Researcher: The target is a flavodoxin-like domain-containing protein from Nitrososphaera: MKAIVLFDTLFGNTEKIAHSVTKGLQKAGVEAECVNIRAANVEKLHEYDLLALGAPTQYFTASKSMKDFLDRMVELDLKGRCSFAFDTKLDSFMAGSGAKFIEKRLRESGLDIIRKRGSALVIGQKQKEAKKDTLSNATGKVVLKEGMENQFEAIGEELGELLQTSKRKVVGV

The starting design is a 67-residue minibinder: DTKAIRDLMKAVTYEGYKNTGDEEDKEKVLKEIDEFFDRAEKIKDPDERAEVVMDYFETFIKALFNN

Folding the sequences together gives this model.
Amino acid sequence: MKAIVLFDTLFGNTEKIAHSVTKGLQKAGVEAECVNIRAANVEKLHEYDLLALGAPTQYFTASKSMKDFLDRMVELDLKGRCSFAFDTKLDSFMAGSGAKFIEKRLRESGLDIIRKRGSALVIGQKQKEAKKDTLSNATGKVVLKEGMENQFEAIGEELGELLQTSKRKVVGV
Amino acid sequence: DTKAIRDLMKAVTYEGYKNTGDEEDKEKVLKEIDEFFDRAEKIKDPDERAEVVMDYFETFIKALFNN
Repeated sequence: MKAIVLFDTLFGNTEKIAHSVTKGLQKAGVEAECVNIRAANVEKLHEYDLLALGAPTQYFTASKSMKDFLDRMVELDLKGRCSFAFDTKLDSFMAGSGAKFIEKRLRESGLDIIRKRGSALVIGQKQKEAKKDTLSNATGKVVLKEGMENQFEAIGEELGELLQTSKRKVVGV
Repeated sequence: DTKAIRDLMKAVTYEGYKNTGDEEDKEKVLKEIDEFFDRAEKIKDPDERAEVVMDYFETFIKALFNN
């Protein structure tokens, strides 16, 4: 069983989560790669049994780069392969969900969503001066909320177990 | 002034959800924006009202771009 974890990232948070998912898959005994979508060979995606895709949530939806990547995937015959969508997003009801967009596009392309999408929460890297009106405060960096990497490693392990169970059912008719 | 910010946030929300197919999520966000501003308009102190509205607007902007 082979898996690929494909990610887009702007601040490094989605990349960290992608690596956590990959590590969890490997702990479950799945041969897993973690690849930035800018380096991915789209023509080789058919070689994988599981495709996990992650992007930062931007403007209520997935990043533009991930949307363009998903558009390129539509032209491939990946129907029936297992998939999983994730994002990084601010812990706010107003953030929208890039993972929801990715999951919808994967389902529309005929991939099997083997586990409900996940969102890794980010928080502002704020101190006591978070209300100060400075450029550094106004453009404040975001970091992963504590425990998100551990949670997504556990999700990766779950994905590996689900993937192996799904294959047994198909083979064992 | 609060009307202008409300209208801007709703327009940005509508445009951001354009072609996503997430009509339900769009309507939820639009409704929550309206409910926030309906409450904010009841704040009598204009300095307190401005602070509450600007904090909300900053959260909205951060949610769009910093992830």

How does it sit?

Modeller: The structures and outcomes here are computed, so experiments might tell a different story. Binder helix 1 rests on target Y59 and F60. Helix 2 meets target F93 and forms a salt bridge from D25 to K100. Helix 3 covers target F60, L90, M94 and A95, with L64 hydrogen-bonded backbone to backbone with Y59. The binder's terminal N67 hydrogen-bonds to target T57, T88 and L90.

Researcher: The first trial is E15T/Y56W. Binder E15 grazes target Y59, and Y56 lies against M94. Is this predicted to weaken binding?

Modeller: No, it is essentially unaffected, and the starting design remains the incumbent. Both new residues keep the same partners, so the larger ring apparently adds little.

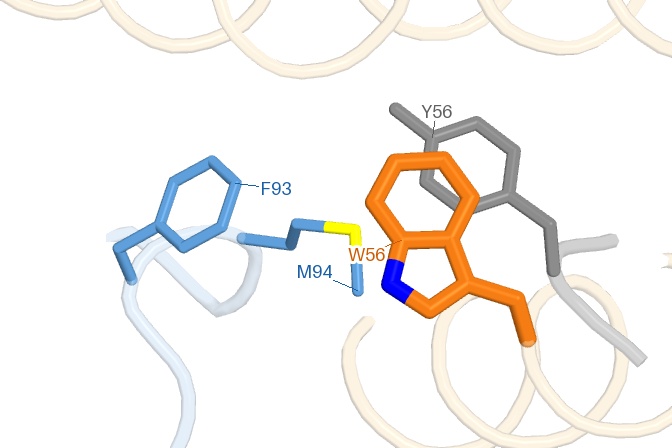
Y56W beside target F93 and M94, with the old side chain gray, the new one orange and target residues blue. Here and below, any dashes link polar atoms that lie close in one sampled model; a bond that most other predictions lack is treated as absent in the text.

Researcher: In V29I/E58A/N66M, binder V29 brushes target F93, E58 has no stable partner, and N66 touches V142. Which way does predicted binding move?

Modeller: Upward, making this the incumbent. M66 lies against target F11 and T139, A58 meets N137 and A138, and I29 makes only light contact. Binder K62 also engages target L90 and N137. Replacing polar groups with nonpolar ones may let helix 3 settle closer.

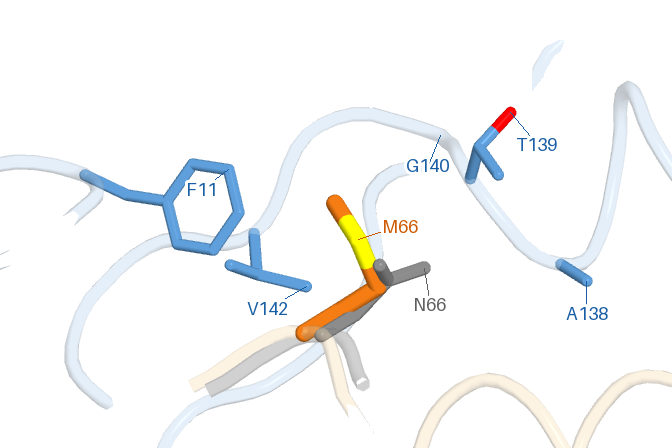
N66M with target F11, A138, T139, G140 and V142.

Researcher: G16W/M66V changes that methionine and a glycine skimming target Y59 and F60. Is it expected to bind worse than the incumbent?

Modeller: Yes, far worse, with no reliable placement on the target. Tryptophan may not fit where glycine did, or valine may lack methionine's reach.

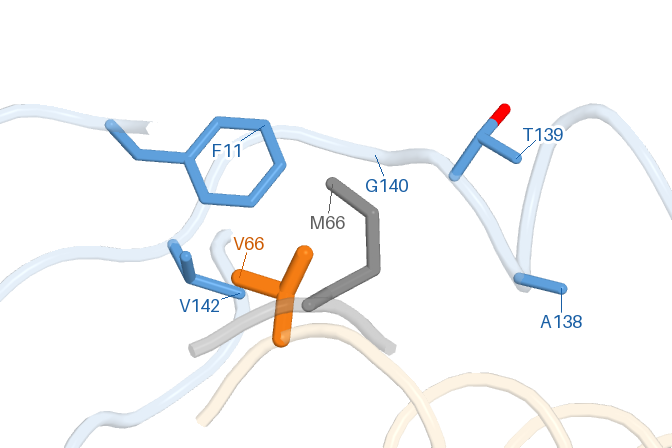
M66V laid onto the incumbent's pose, near target F11, T139 and V142.

Researcher: Take E32K/D47K/F65R. Binder E32 touches target F93, D47 has no lasting contact, and F65 meets Q58 and Y59. Does the modelled interaction weaken?

Modeller: No, it is about the same, and the incumbent stays. K32 still touches target F93, probably through its hydrocarbon stem. K47 remains unengaged, and R65 only grazes target T57.

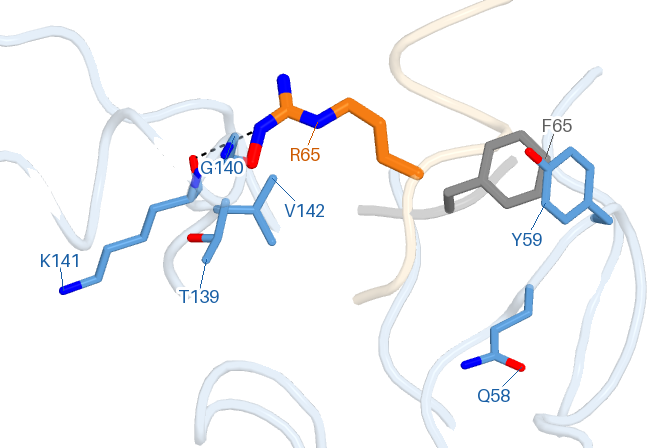
F65R near target Q58, Y59 and T139 to V142.

Researcher: D25E/F57T/M66E alters the salt bridge to target K100, the contact with T134, and the packing against F11 and T139. Where does predicted binding go?

Modeller: Downward, and the binder's position becomes uncertain. A charge beside target F11 could be costly, as could losing the binder's F57 ring, but the effects cannot be separated.

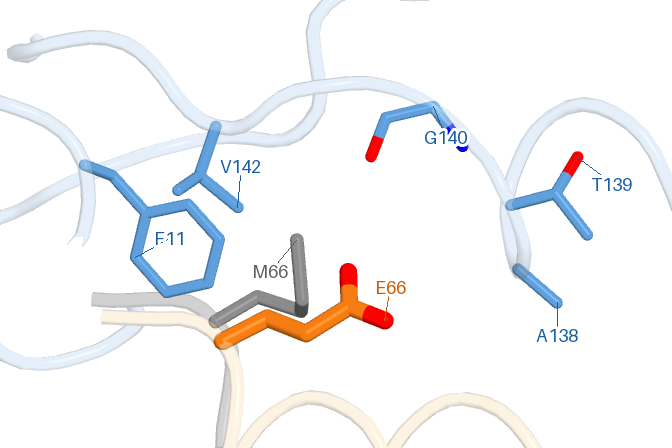
M66E with target F11, T139 and V142.

Researcher: In Y56D/F60L/L64I, binder Y56 touches target M94, binder F60 touches target F60 and M94, and L64 meets target Y59 and F60. Is predicted binding worse?

Modeller: No, it is equivalent, so nothing is kept. D56 and L60 retain their partners, while I64 loses target F60 but keeps the backbone bond to Y59. Neither binder ring seems indispensable.

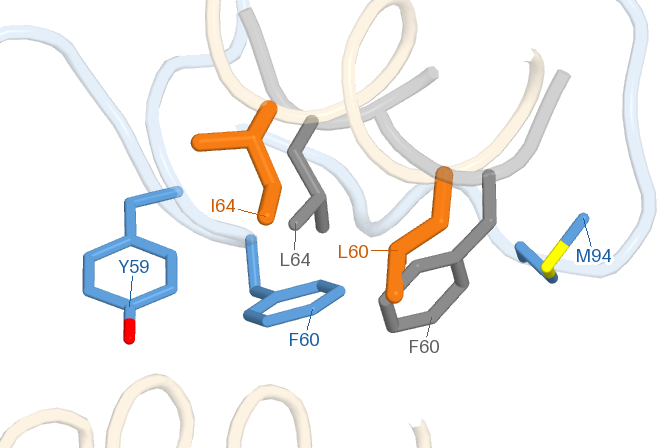
L64I and F60L against target Y59, F60 and M94.

Researcher: Next is I29T/E32K/Y56F. Binder I29 brushes target F60, F93 and M94, E32 touches F93, and Y56 touches M94. Does this weaken the predicted interaction?

Modeller: No, it tightens, and all three substitutions carry forward. T29 and K32 lie against target F93, and F56 spans F93 and M94. Fuller coverage of this hydrophobic patch is a plausible reason.

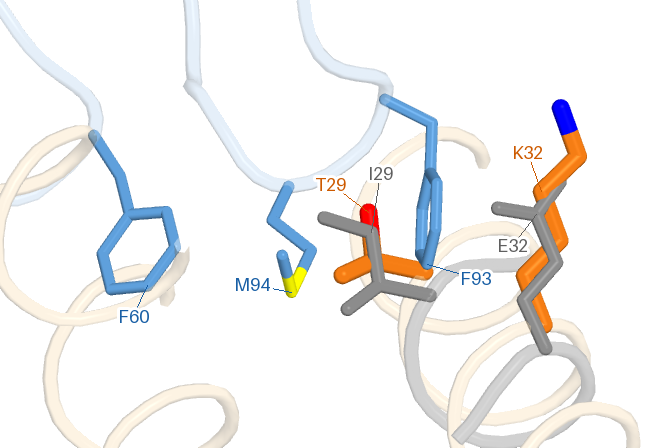
I29T and E32K beside target F60, F93 and M94.

Researcher: With D55W/T59M, binder D55 grazes target N137 and T59 rests on M94. How does modelled binding shift?

Modeller: Downward. W55 finds no stable partner, M59 contacts target L90 instead of M94, and binder A58 loses target N137. The added bulk may disturb how helix 3 sits.

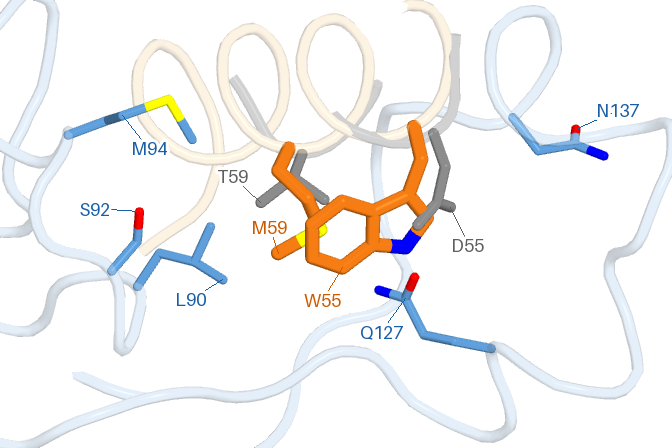
T59M and D55W near target L90, M94 and N137.

Researcher: In D22Q/K32L/E51Y, binder D22 forms a salt bridge with target K100, K32 touches F93, and E51 skims K131. Is the variant predicted to be worse?

Modeller: Yes, it is. Q22 trades the salt bridge for hydrogen bonds to the backbone of target F60 and S97, L32 stays on F93, and Y51 is unengaged. Binder T29, A58 and I61 lose contacts, suggesting a less snug fit overall.

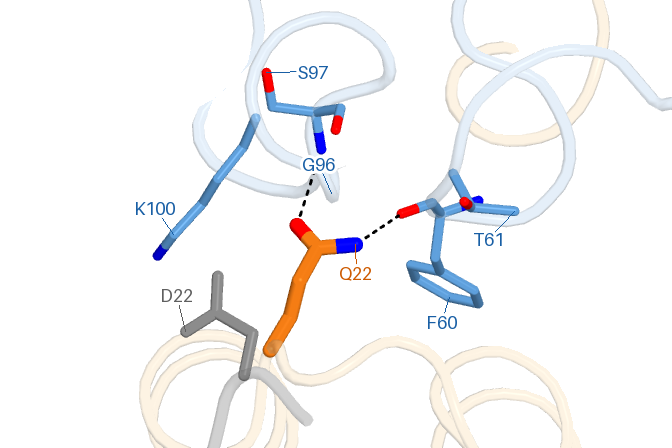
D22Q with target F60, S97 and K100.

Researcher: Y17W/K32M/N67Y changes residues touching target F60 and F93, plus the asparagine bonded to T57, T88 and L90. Does predicted binding weaken?

Modeller: Yes, greatly, and no dependable pose emerges. Tyrosine probably cannot reproduce the hydrogen bonds of asparagine's compact amide, though the other substitutions may contribute.

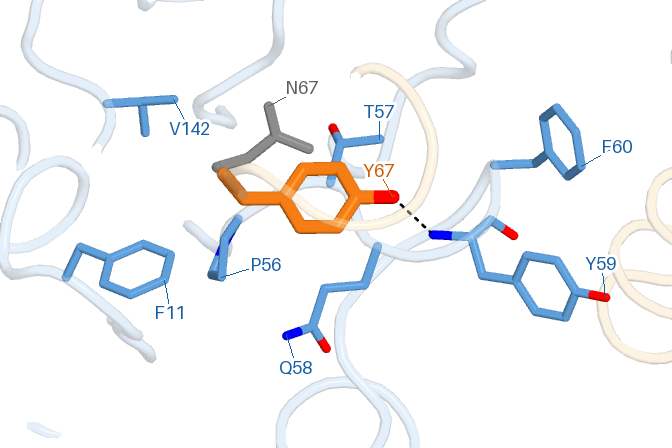
N67Y near target F11, P56 to F60 and V142.

Researcher: For V12L/Y17L/D22Y, binder V12 grazes target F60, Y17 rests on it, and D22 pairs with K100. Which way does expected binding move?

Modeller: It stays put, as does the incumbent. L12 engages target Y59, L17 keeps F60, and Y22 lies along K100 while bonding to the F101 backbone. These contacts may offset the lost salt bridge.

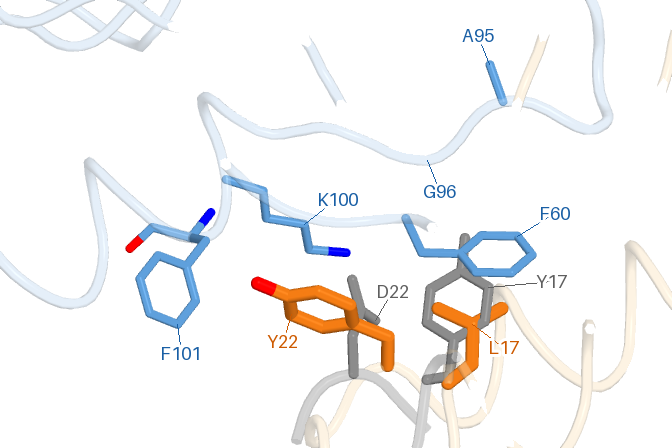
D22Y and Y17L near target F60, K100 and F101.

Researcher: In K26M/I33M, binder K26 has no stable partner and I33 just reaches target F93. Is predicted binding worse?

Modeller: No, it is far better, giving a new incumbent. M33 fits against target F93 and M94, while M26 remains unengaged. Methionine's longer, flexible side chain probably fills space that isoleucine left open, though an indirect effect of K26M is possible.

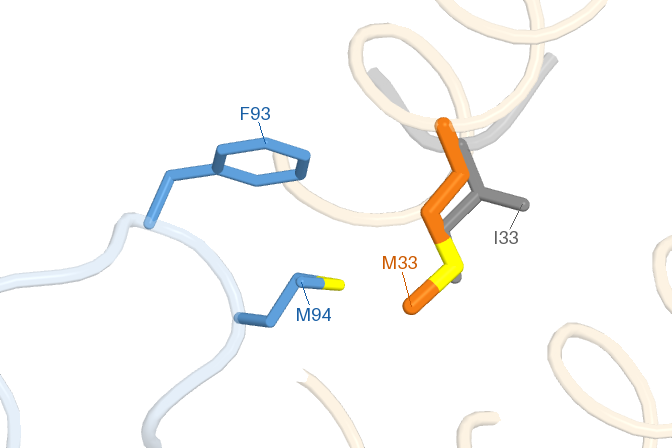
I33M against target F93 and M94.

Researcher: Consider N19K/T20G/F65R. Binder N19 has no lasting contact, T20 brushes target F60, T61 and K104, and F65 brushes F11 and Q58. Does the modelled interaction weaken?

Modeller: Yes, substantially. K19 and G20 make only glancing contacts, and R65 bonds to the target G140 backbone. Binder M66 leaves target F11, and N67 loses its bond to T57, so the tail appears displaced.

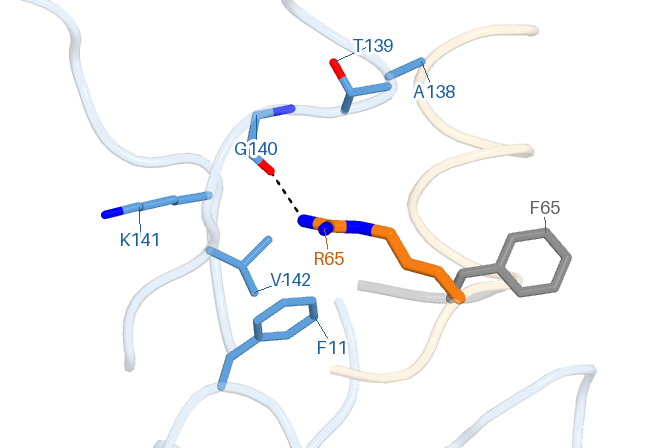
F65R with target F11 and A138 to V142.

Researcher: And T20G/F65R alone, replacing those same light contacts? Where does predicted binding go?

Modeller: Downward from the incumbent, though less steeply. R65 bonds to the backbone of target A138 and G140, but binder M66 again leaves F11, and N67 loses its bonds to T57 and L90. Arginine may pull the tail aside, although it was tolerated earlier, and glycine may loosen helix 1.

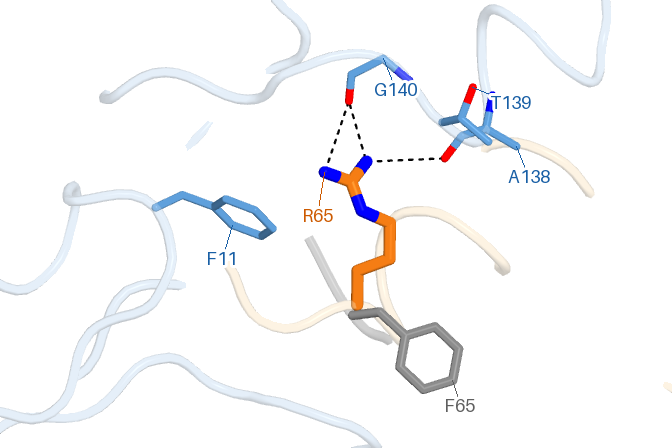
F65R beside target F11, A138, T139 and G140.

Researcher: In N19K/D25S/F57M, binder N19 is unengaged, D25 forms a salt bridge with target K100, and F57 touches T134. Is this expected to bind worse?

Modeller: No, better, and it becomes the incumbent. S25 hydrogen-bonds to target K100, M57 keeps T134, and binder F65 gains a backbone bond to Q58. K19 has no stable partner, so its apparent cost earlier may depend on context. The contacts do not clearly explain the gain.

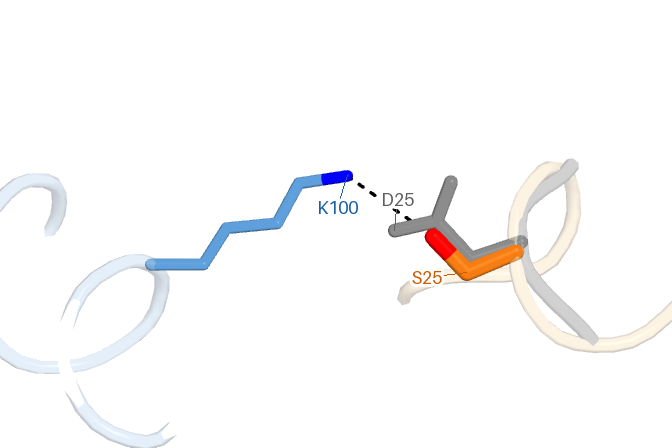
D25S with target K100.

Researcher: In D22E/F56H/F60V, binder D22 pairs with target K100, F56 covers F93 and M94, and binder F60 touches target F60 and M94. Does predicted binding weaken?

Modeller: Yes, sharply. E22 touches target K100 without the salt bridge, H56 keeps only F93, and V60 keeps only M94. Binder M33 and T59 also lose contacts there, so thinner hydrophobic packing is a likely cause.

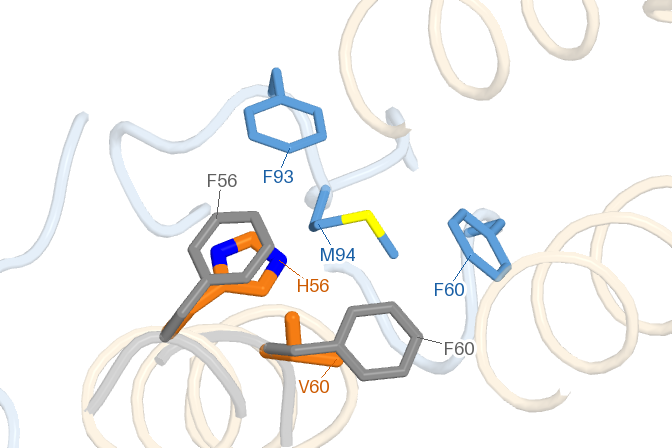
F56H and F60V against target F60, F93 and M94.

Researcher: Which design is best overall?

Modeller: The incumbent formed by N19K/D25S/F57M, which also carries K26M, V29T, E32K, I33M, Y56F, E58A and N66M. It has a confidently modelled interface and is predicted to bind far better than the start: DTKAIRDLMKAVTYEGYKKTGDEESMEKTLKKMDEFFDRAEKIKDPDERAEVVMDFMATFIKALFMN

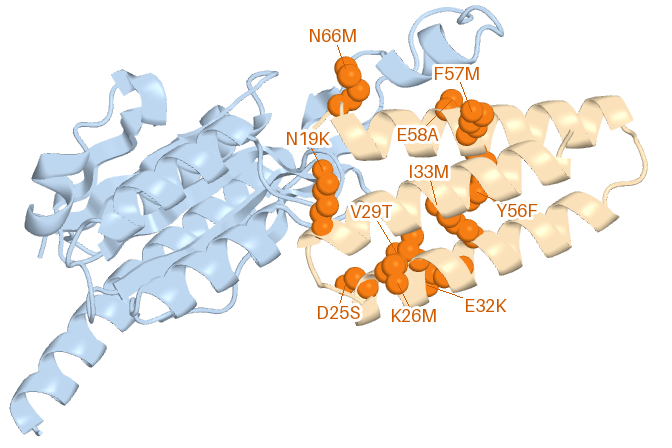
The final complex, with the target pale blue, the binder pale orange and side chains that differ from the start as orange spheres.

Researcher: What does this target want from a binder?

Modeller: The predictions favor hydrophobic cover over target Y59, F60, F93 and M94. In the binder, that means methionine at 33, phenylalanine at 56 (a fairly tolerant position), phenylalanine or leucine at 60, and leucine or isoleucine at 64. They also favor small residues at 58 and 59, hydrogen-bonding or acidic groups at 22 and 25 facing target K100, methionine at 66 against target F11, and asparagine at 67 for the target's backbone.

Substitutions were only tested in combination, so the cautions are tentative. The predictions argue against bulk at binder positions 16, 55, 59 and 67, valine at 60 or 66, glutamate at 66, and new hydrogen bonds that come at the cost of the tail's existing hold.